# A nanobody against nucleoside diphosphate kinase 1

The target was nucleoside diphosphate kinase 1 from Mesangiospermae.

Target sequence: MEQTFIMIKPDGVQRGLVGDLISRFEKRGFFLRGLKLITVERSFAEKHYEDLSAKPFFAGLVEYIISGPVVAMVWEGKNIVSTGRKMIGATNPSNAEPGTIRADFAIEVGR

Starting nanobody, numbered sequentially along the chain: QVQLQESGGGLVQAGGSLRLSCAASGSISSFLAVGWYRQAPGKEREFVAGILVVDVTKYADSVKGRFTISRDNAKNTVYLQMNSLKPEDTAVYYCAVAGLLKGYGYSLSNLPPDYWGQGTQVTVSS

Folding the sequences together gives this model.
């Protein structure tokens, strides 16, 4: 059985999407193995996004990720990495958004 | 800045035990994950054990049943209890922490750390 980490970022928590994601993963037959509400420290956010530190949006990105709590989860299930990626992408409105927010709930694939 | 200080390494005979400690300057309850890695001479650094902020643990197959990772939030410290040590466990052991995901699909064993400690030598003699 494969495990994957999933993090719901502050906008997803603020919009009340935590329960929806949990419900979708449970209905797909995956097992929740851990869950915690945490606040990301500024130093971690700055280190995490350091590759973008010269970009004009960097300060806003750091302020976004530390703006409120995130939900960290561990899920377990067969093929959960590939299936979970498709589920997160499929439920992601295409808020390809004008680049103000890089680390929103809908995109767990980096940046 | 996050600083990590390992301690507890040393020389021990095969079959013996050591407990490694990793003290962090930031609150460990705020880290996404804390892990132990090791590097033997001439080999690449490899994952040994990890603990997530949600207290899920993972171990490399080579250490399962012999090593136990734990944490004490009040002391801001993560421990690696190493029992039944073998000469093959000889390596420099590093503590490392991750604060955020850099993508999707990471497990505890492949989550890239943000900060590393300086390492502590463990030597297991025959």
């Amino acid at each position: 059985m494969e495990q994957t980490f999933i993090m719901i970022k502050p906008d997803g928590v603020q919009r009340g999407l935590v329960g929806d994601l949990i419900s979708r993963f449970e209905k797909r037959g995956f097992f929740l193995r851990g869950l915690k509400l945490i606040t990301v420290e500024r130093s971690f956010a700055e280190k995490h996004y350091e590759d973008l530190s010269a970009k004009p949006f960097f300060a806003g990105l750091v302020e976004y990720i530390i703006s409120g709590p995130v939900v960290a989860m561990v899920w377990e299930g067969k093929n959960i990495v590939s299936t979970g990626r498709k589920m997160i992408g499929a439920t992601n409105p295409s808020n390809a958004e004008p680049g103000t927010i890089r680390a929103d709930f809908a995109i767990e694939v980096g940046r | 800045q996050v600083q990590l200080q390992e301690s507890g390494g040393g020389l021990v005979q095969a079959g013996g035990s050591l407990r490694l400690s990793c003290a962090a300057s930031g609150s460990i309850s705020s880290f996404l994950a804390v892990g132990w890695y090791r590097q033997a001479p001439g080999k690449e650094r490899e994952f040994v054990a990890g603990i997530l902020v949600v207290d899920v643990t993972k171990y490399a197959d080579s250490v399962k049943g012999r090593f136990t990772i734990s944490r004490d939030n009040a002391k801001n410290t993560v421990y690696l209890q190493m029992n039944s040590l073998k000469p093959e466990d000889t390596a420099v052991y590093y503590c490392a922490v991750a604060g955020l995901l850099k993508g999707y699909g990471y497990s505890l064993s492949n989550l890239p750390p943000d900060y590393w400690g300086q390492g502590t030598q463990v030597t297991v003699s025959s």

Every structure described here, and every gain, loss or tie, is a computational prediction rather than a measurement.

## CDR3 and its neighboring loops

The first variant, G105M in CDR3, ranked about the same as the starting sequence, which remained the parent. Glycine had only grazed target T4 and V81, whereas methionine lay against T4, I6, V81, G84, R85 and I88. Binder Y104 had already covered this largely nonpolar patch, which may explain why the extra contact brought no advantage.

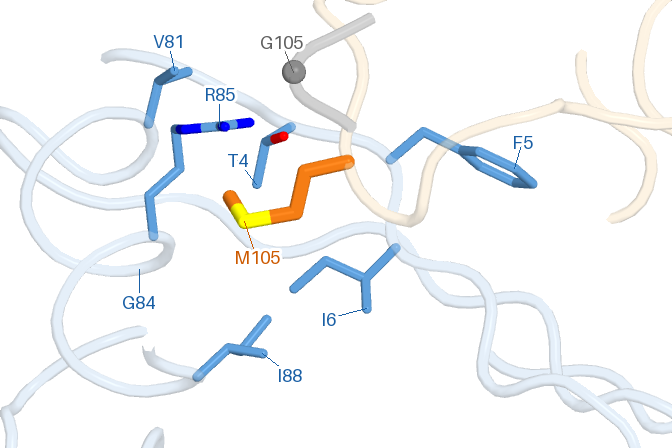
G105M near target T4, I6, V81 and I88, with the old binder overlaid on the new pose, the old side chain gray, the new one orange and target residues blue. Dashes in these pictures mark polar contacts in a single prediction; the description keeps to bonds found in a majority of the models.

With F31W in CDR1, L52I in CDR2, and L100Y and L101D in CDR3, predicted affinity held level, and the parent sequence was kept. The pose shifted. Binder W31, I52 and D101 made only faint contact, and Y100 traded target M7, V40 and H48 for F5 and F44. New backbone hydrogen bonds from binder G105 and Y106 may have offset the losses.

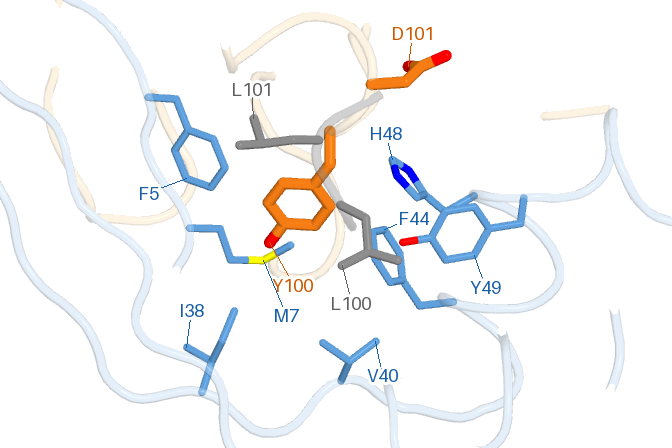
L100Y and L101D beside target F5, M7, F44 and H48.

Combining S27T, G99L, L100V and Y104D also left computed binding essentially unchanged, and none was retained. Binder T27 made no steady contact, L99 settled against target F44, and V100 merely brushed H48. Binder D104 gave up the tyrosine's broad contact with target I6, V81, I88 and their neighbors, a loss whose low cost the contacts did not explain.

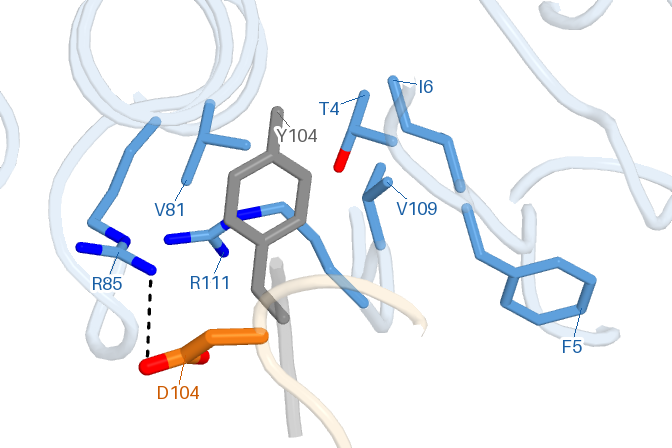
Y104D near target I6, V81, R85 and R111.

Predicted affinity fell with F31Q and D114P, so both were dropped. Binder F31 had rested on target F44, and D114 had lain at the edge of K47 and H48. The variant could not be placed reliably. Either the loss of a nonpolar contact or proline's constraint on the CDR3 backbone could have been responsible.

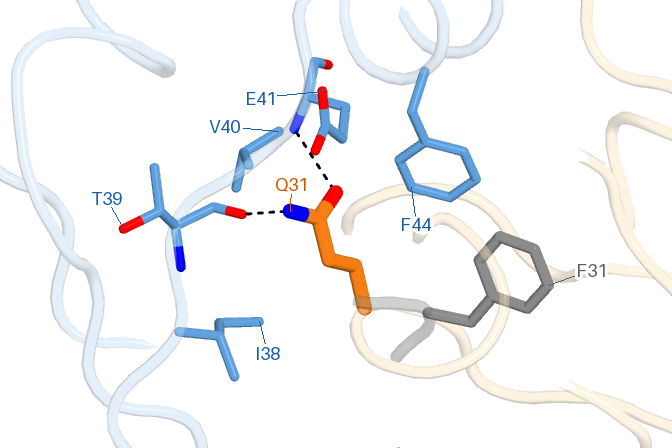
F31Q near target V40, E41 and F44.

L100Y with D114Y tied with the parent sequence and did not replace it. Binder Y114 lay against target F44, K47 and H48 and hydrogen-bonded to H48, but Y100 left M7, V40 and H48 for F5. The gain and loss may have cancelled.

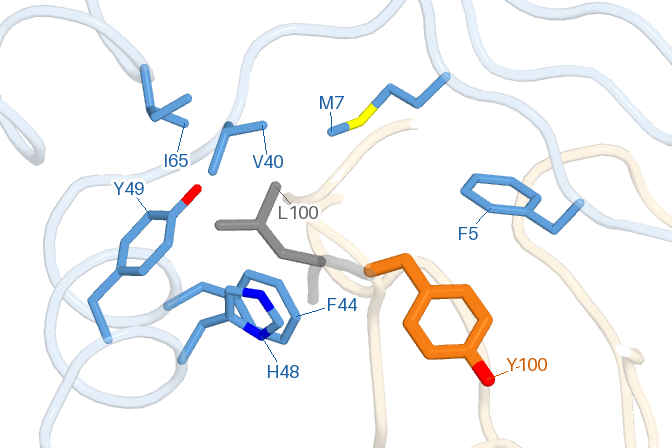
L100Y among target F5, M7, V40 and H48.

The variant carrying S27D, V54T, L100H and G105M ranked better and became the parent sequence. In a shifted pose, binder H100 fitted among target K9, V40, H48, Y49 and I65 and made a backbone hydrogen bond to H48. This mixed polar and nonpolar site plausibly suited a compact ring able to form hydrogen bonds. Binder M105 covered the V81 patch, T54 met target G34, L35 and A72, and D27 stayed peripheral. Binder R71 also ceased to sit near the like-charged target K36. No single change could be credited, and G105M alone had been neutral.

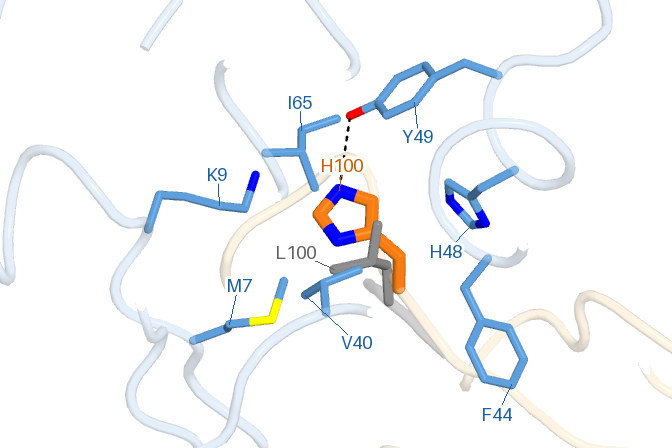
L100H among target K9, V40, H48, Y49 and I65.

## Contacts along the target's strands and around F44

Computed binding went down sharply with G99N, G103D, L108A and Y115F, and the variant was discarded. In the parent sequence, binder L108 had lain across target Q3, T4, F5 and V74, Y115 had rested on F44 and K47, and both glycines had made little contact. No dependable pose emerged. Shortening the leucine or restricting the flexible glycines might each have disturbed CDR3.

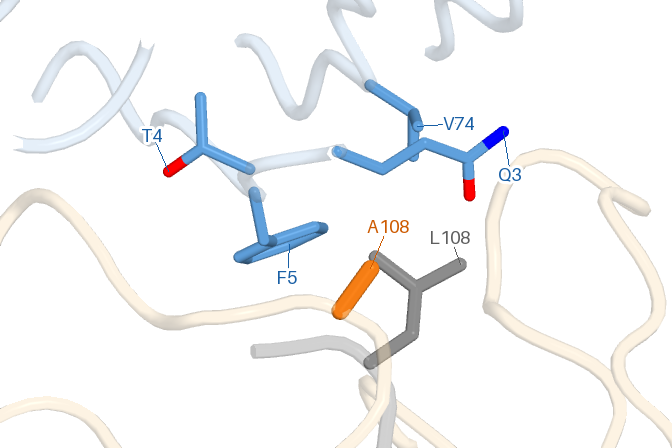
L108A beside target Q3, T4, F5 and V74.

S30N alone, in CDR1, ranked worse and was not kept. Serine had hydrogen-bonded to target E41, whereas asparagine only skimmed I38 and T39. The longer side chain apparently could not reproduce that bond, and nearby binder L32 moved from target I38 to F5.

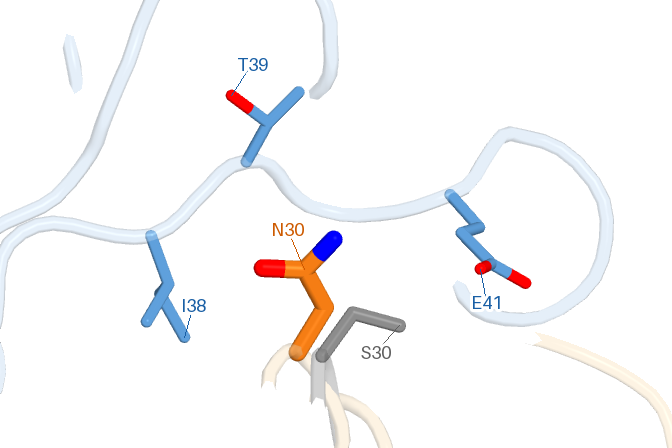
S30N near target I38, T39 and E41.

Pairing G103D with Y115A caused a large fall in predicted affinity, leaving the parent sequence in place. The pose was uncertain. Alanine removed the binder ring that had met target F44 and K47, while aspartate put a charge where glycine had passed close to M7 and K9. G103D had now appeared in two much poorer variants, but always alongside a change at binder Y115.

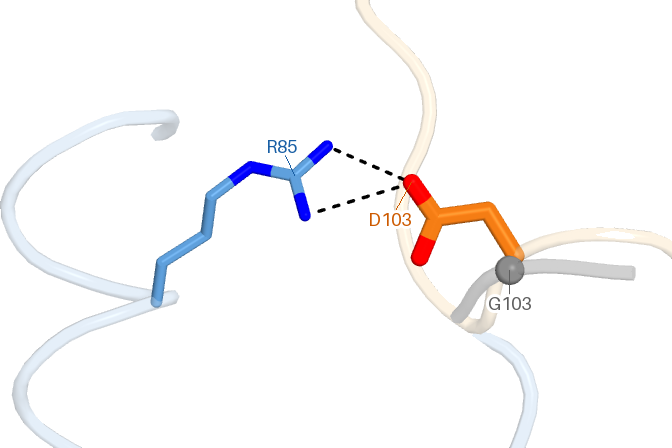
G103D with target R85.

S30N together with V56Y ranked far worse, and neither was carried forward. Binder S30 had bonded to target E41, and V56 in CDR2 had sat against R33 and V74. The complex could not be modelled with confidence. Since S30N alone had cost less, tyrosine was probably too bulky for the valine's site.

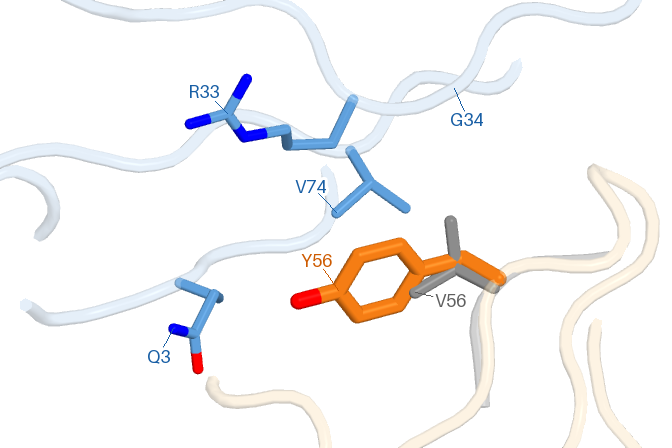
V56Y near target Q3, R33, G34 and V74.

Computed binding went down with L101I, which was set aside. Both leucine and isoleucine contacted target F5 and M7, although binder L32 again exchanged target I38 for F5. The contacts offered no clear cause.

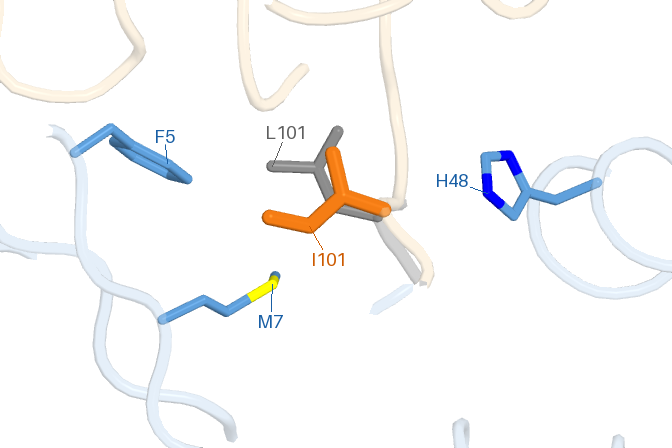
L101I beside target F5, M7 and H48.

After L108V, predicted affinity fell steeply, and the leucine was retained. It had spanned target Q3, T4, F5 and V74, whereas the valine variant had no trustworthy pose. This isolated change suggested that the strand surface required leucine's reach or shape as well as its hydrophobicity. The earlier result for the variant containing L108A was consistent with that reading.

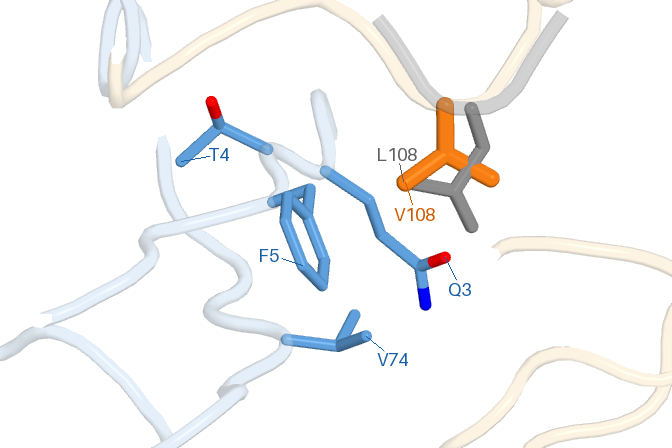
L108V beside target Q3, T4, F5 and V74.

## CDR3 around target H48 and the V81 patch

K102R raised predicted affinity and entered the parent sequence. Arginine kept lysine's backbone hydrogen bonds to target K9 and H48 and its contact with H48 and Y49. It added a salt bridge to target D51 and a hydrogen bond to the H48 backbone. These interactions of the longer, branched charged side chain evidently outweighed its approach to the like-charged target R111.

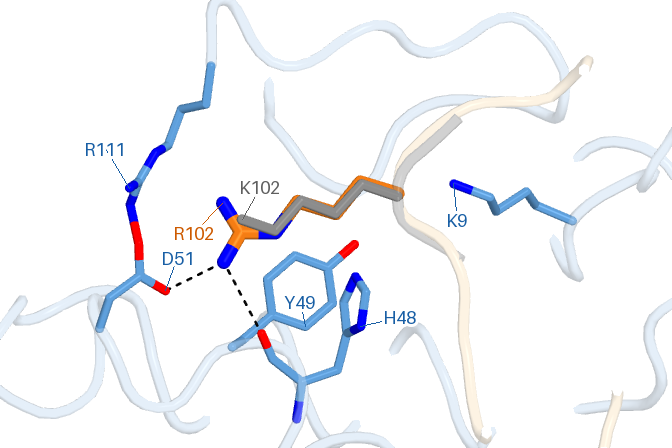
K102R among target K9, H48, Y49, D51 and R111.

The G99F variant ranked far worse and was rejected. Where glycine had just skirted target V40 and F44, phenylalanine lay against F44 and H48 and made a backbone hydrogen bond to H48. However, binder H100 lost target V40, L32 lost I38 and V53 lost K36, while binder D27 neared the like-charged target E41. The ring may have pushed established contacts apart. Leucine had been tolerated here, but in an earlier sequence and beside a smaller residue at binder position 100.

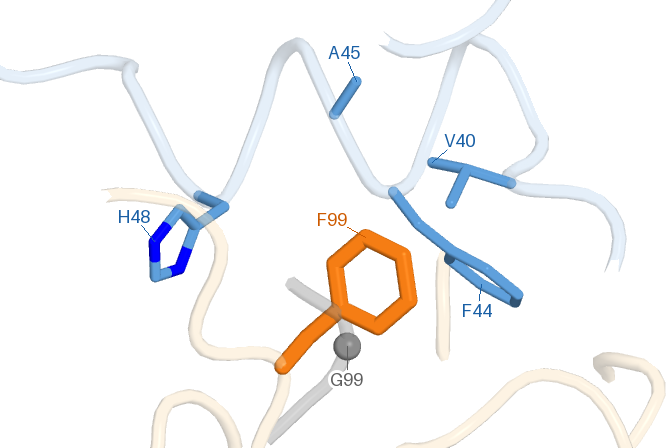
G99F near target V40, F44, A45 and H48.

With M105A and Y106E, computed binding dropped substantially, so the parent sequence stood. Binder M105 had covered target T4, I6, V81, G84 and R85, while Y106 had lain against F5 and made backbone hydrogen bonds to T4 and F5. No reliable pose was obtained. Losing nonpolar bulk and adding a charge beside target F5 may both have contributed.

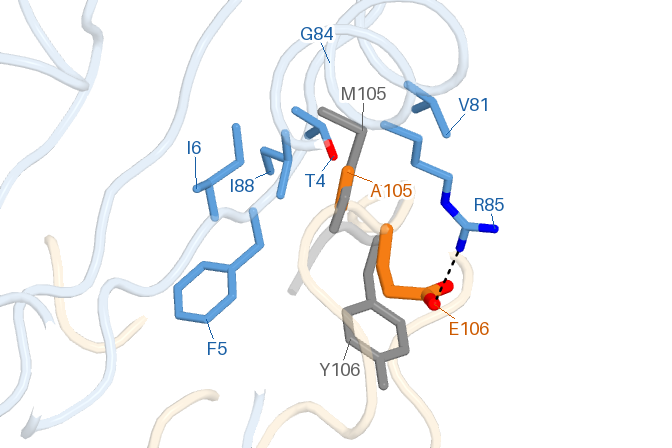
M105A and Y106E near target T4, F5, I6, V81 and I88.

F31L with L101V ranked better, and both changes were adopted. Binder L31 preserved the contact with target F44. Binder V101 lay against target M7 instead of F5 and kept the backbone hydrogen bond to K9, while binder L32 gained F5 without losing I38. The smaller side chains may have let the loops sit more closely together, although neither change was tested alone.

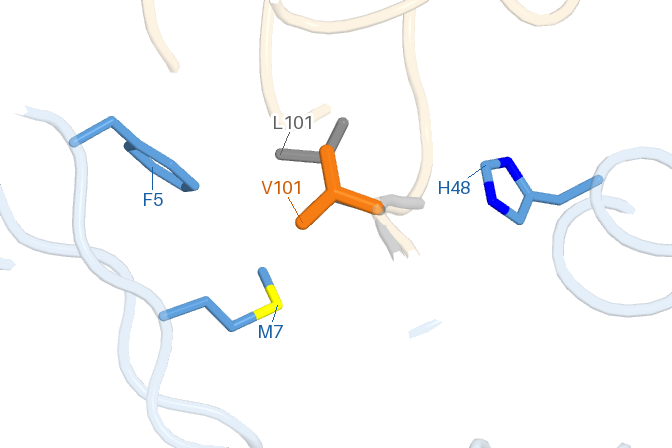
L101V beside target F5, M7 and H48.

## The assembled interface

The best design carried S27D, F31L, V54T, L100H, L101V, K102R and G105M. It ranked far better than the starting nanobody, with a confidently predicted interface.

Final sequence: QVQLQESGGGLVQAGGSLRLSCAASGDISSLLAVGWYRQAPGKEREFVAGILVTDVTKYADSVKGRFTISRDNAKNTVYLQMNSLKPEDTAVYYCAVAGHVRGYMYSLSNLPPDYWGQGTQVTVSS

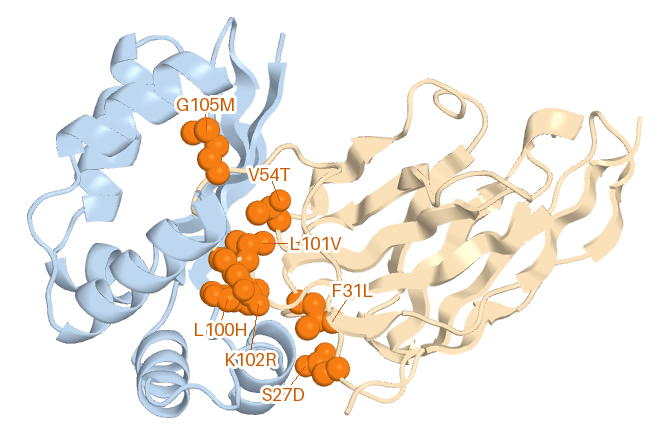
The final complex, with the target pale blue, the binder pale orange and side chains that differ from the start shown as orange spheres.

The predictions favored a CDR3 that followed the target's first strand, with binder Y104 and Y106 pairing through their backbones with target M7 and F5. Around this, they favored nonpolar side chains of suitable size: binder L108 across target F5 and V74, M105 on the V81 and I88 patch, V101 on M7, L32 among F5, M7 and I38, and V56 against R33 and V74. Target F44 was met by binder L31 and Y115. At the more polar site, binder H100 hydrogen-bonded to target H48 and Y49, and R102 reached D51. The clearest single gain came from that arginine, and the support for the other changes came from combinations.

The computed results argued against shortening binder L108, placing phenylalanine at 99, asparagine at 30 or isoleucine at 101. Less directly, they disfavored a large ring at binder position 56, acidic residues at 103 or 106, and the pairing of Q31 with P114. Added bulk appeared useful only where it left the neighboring contacts intact.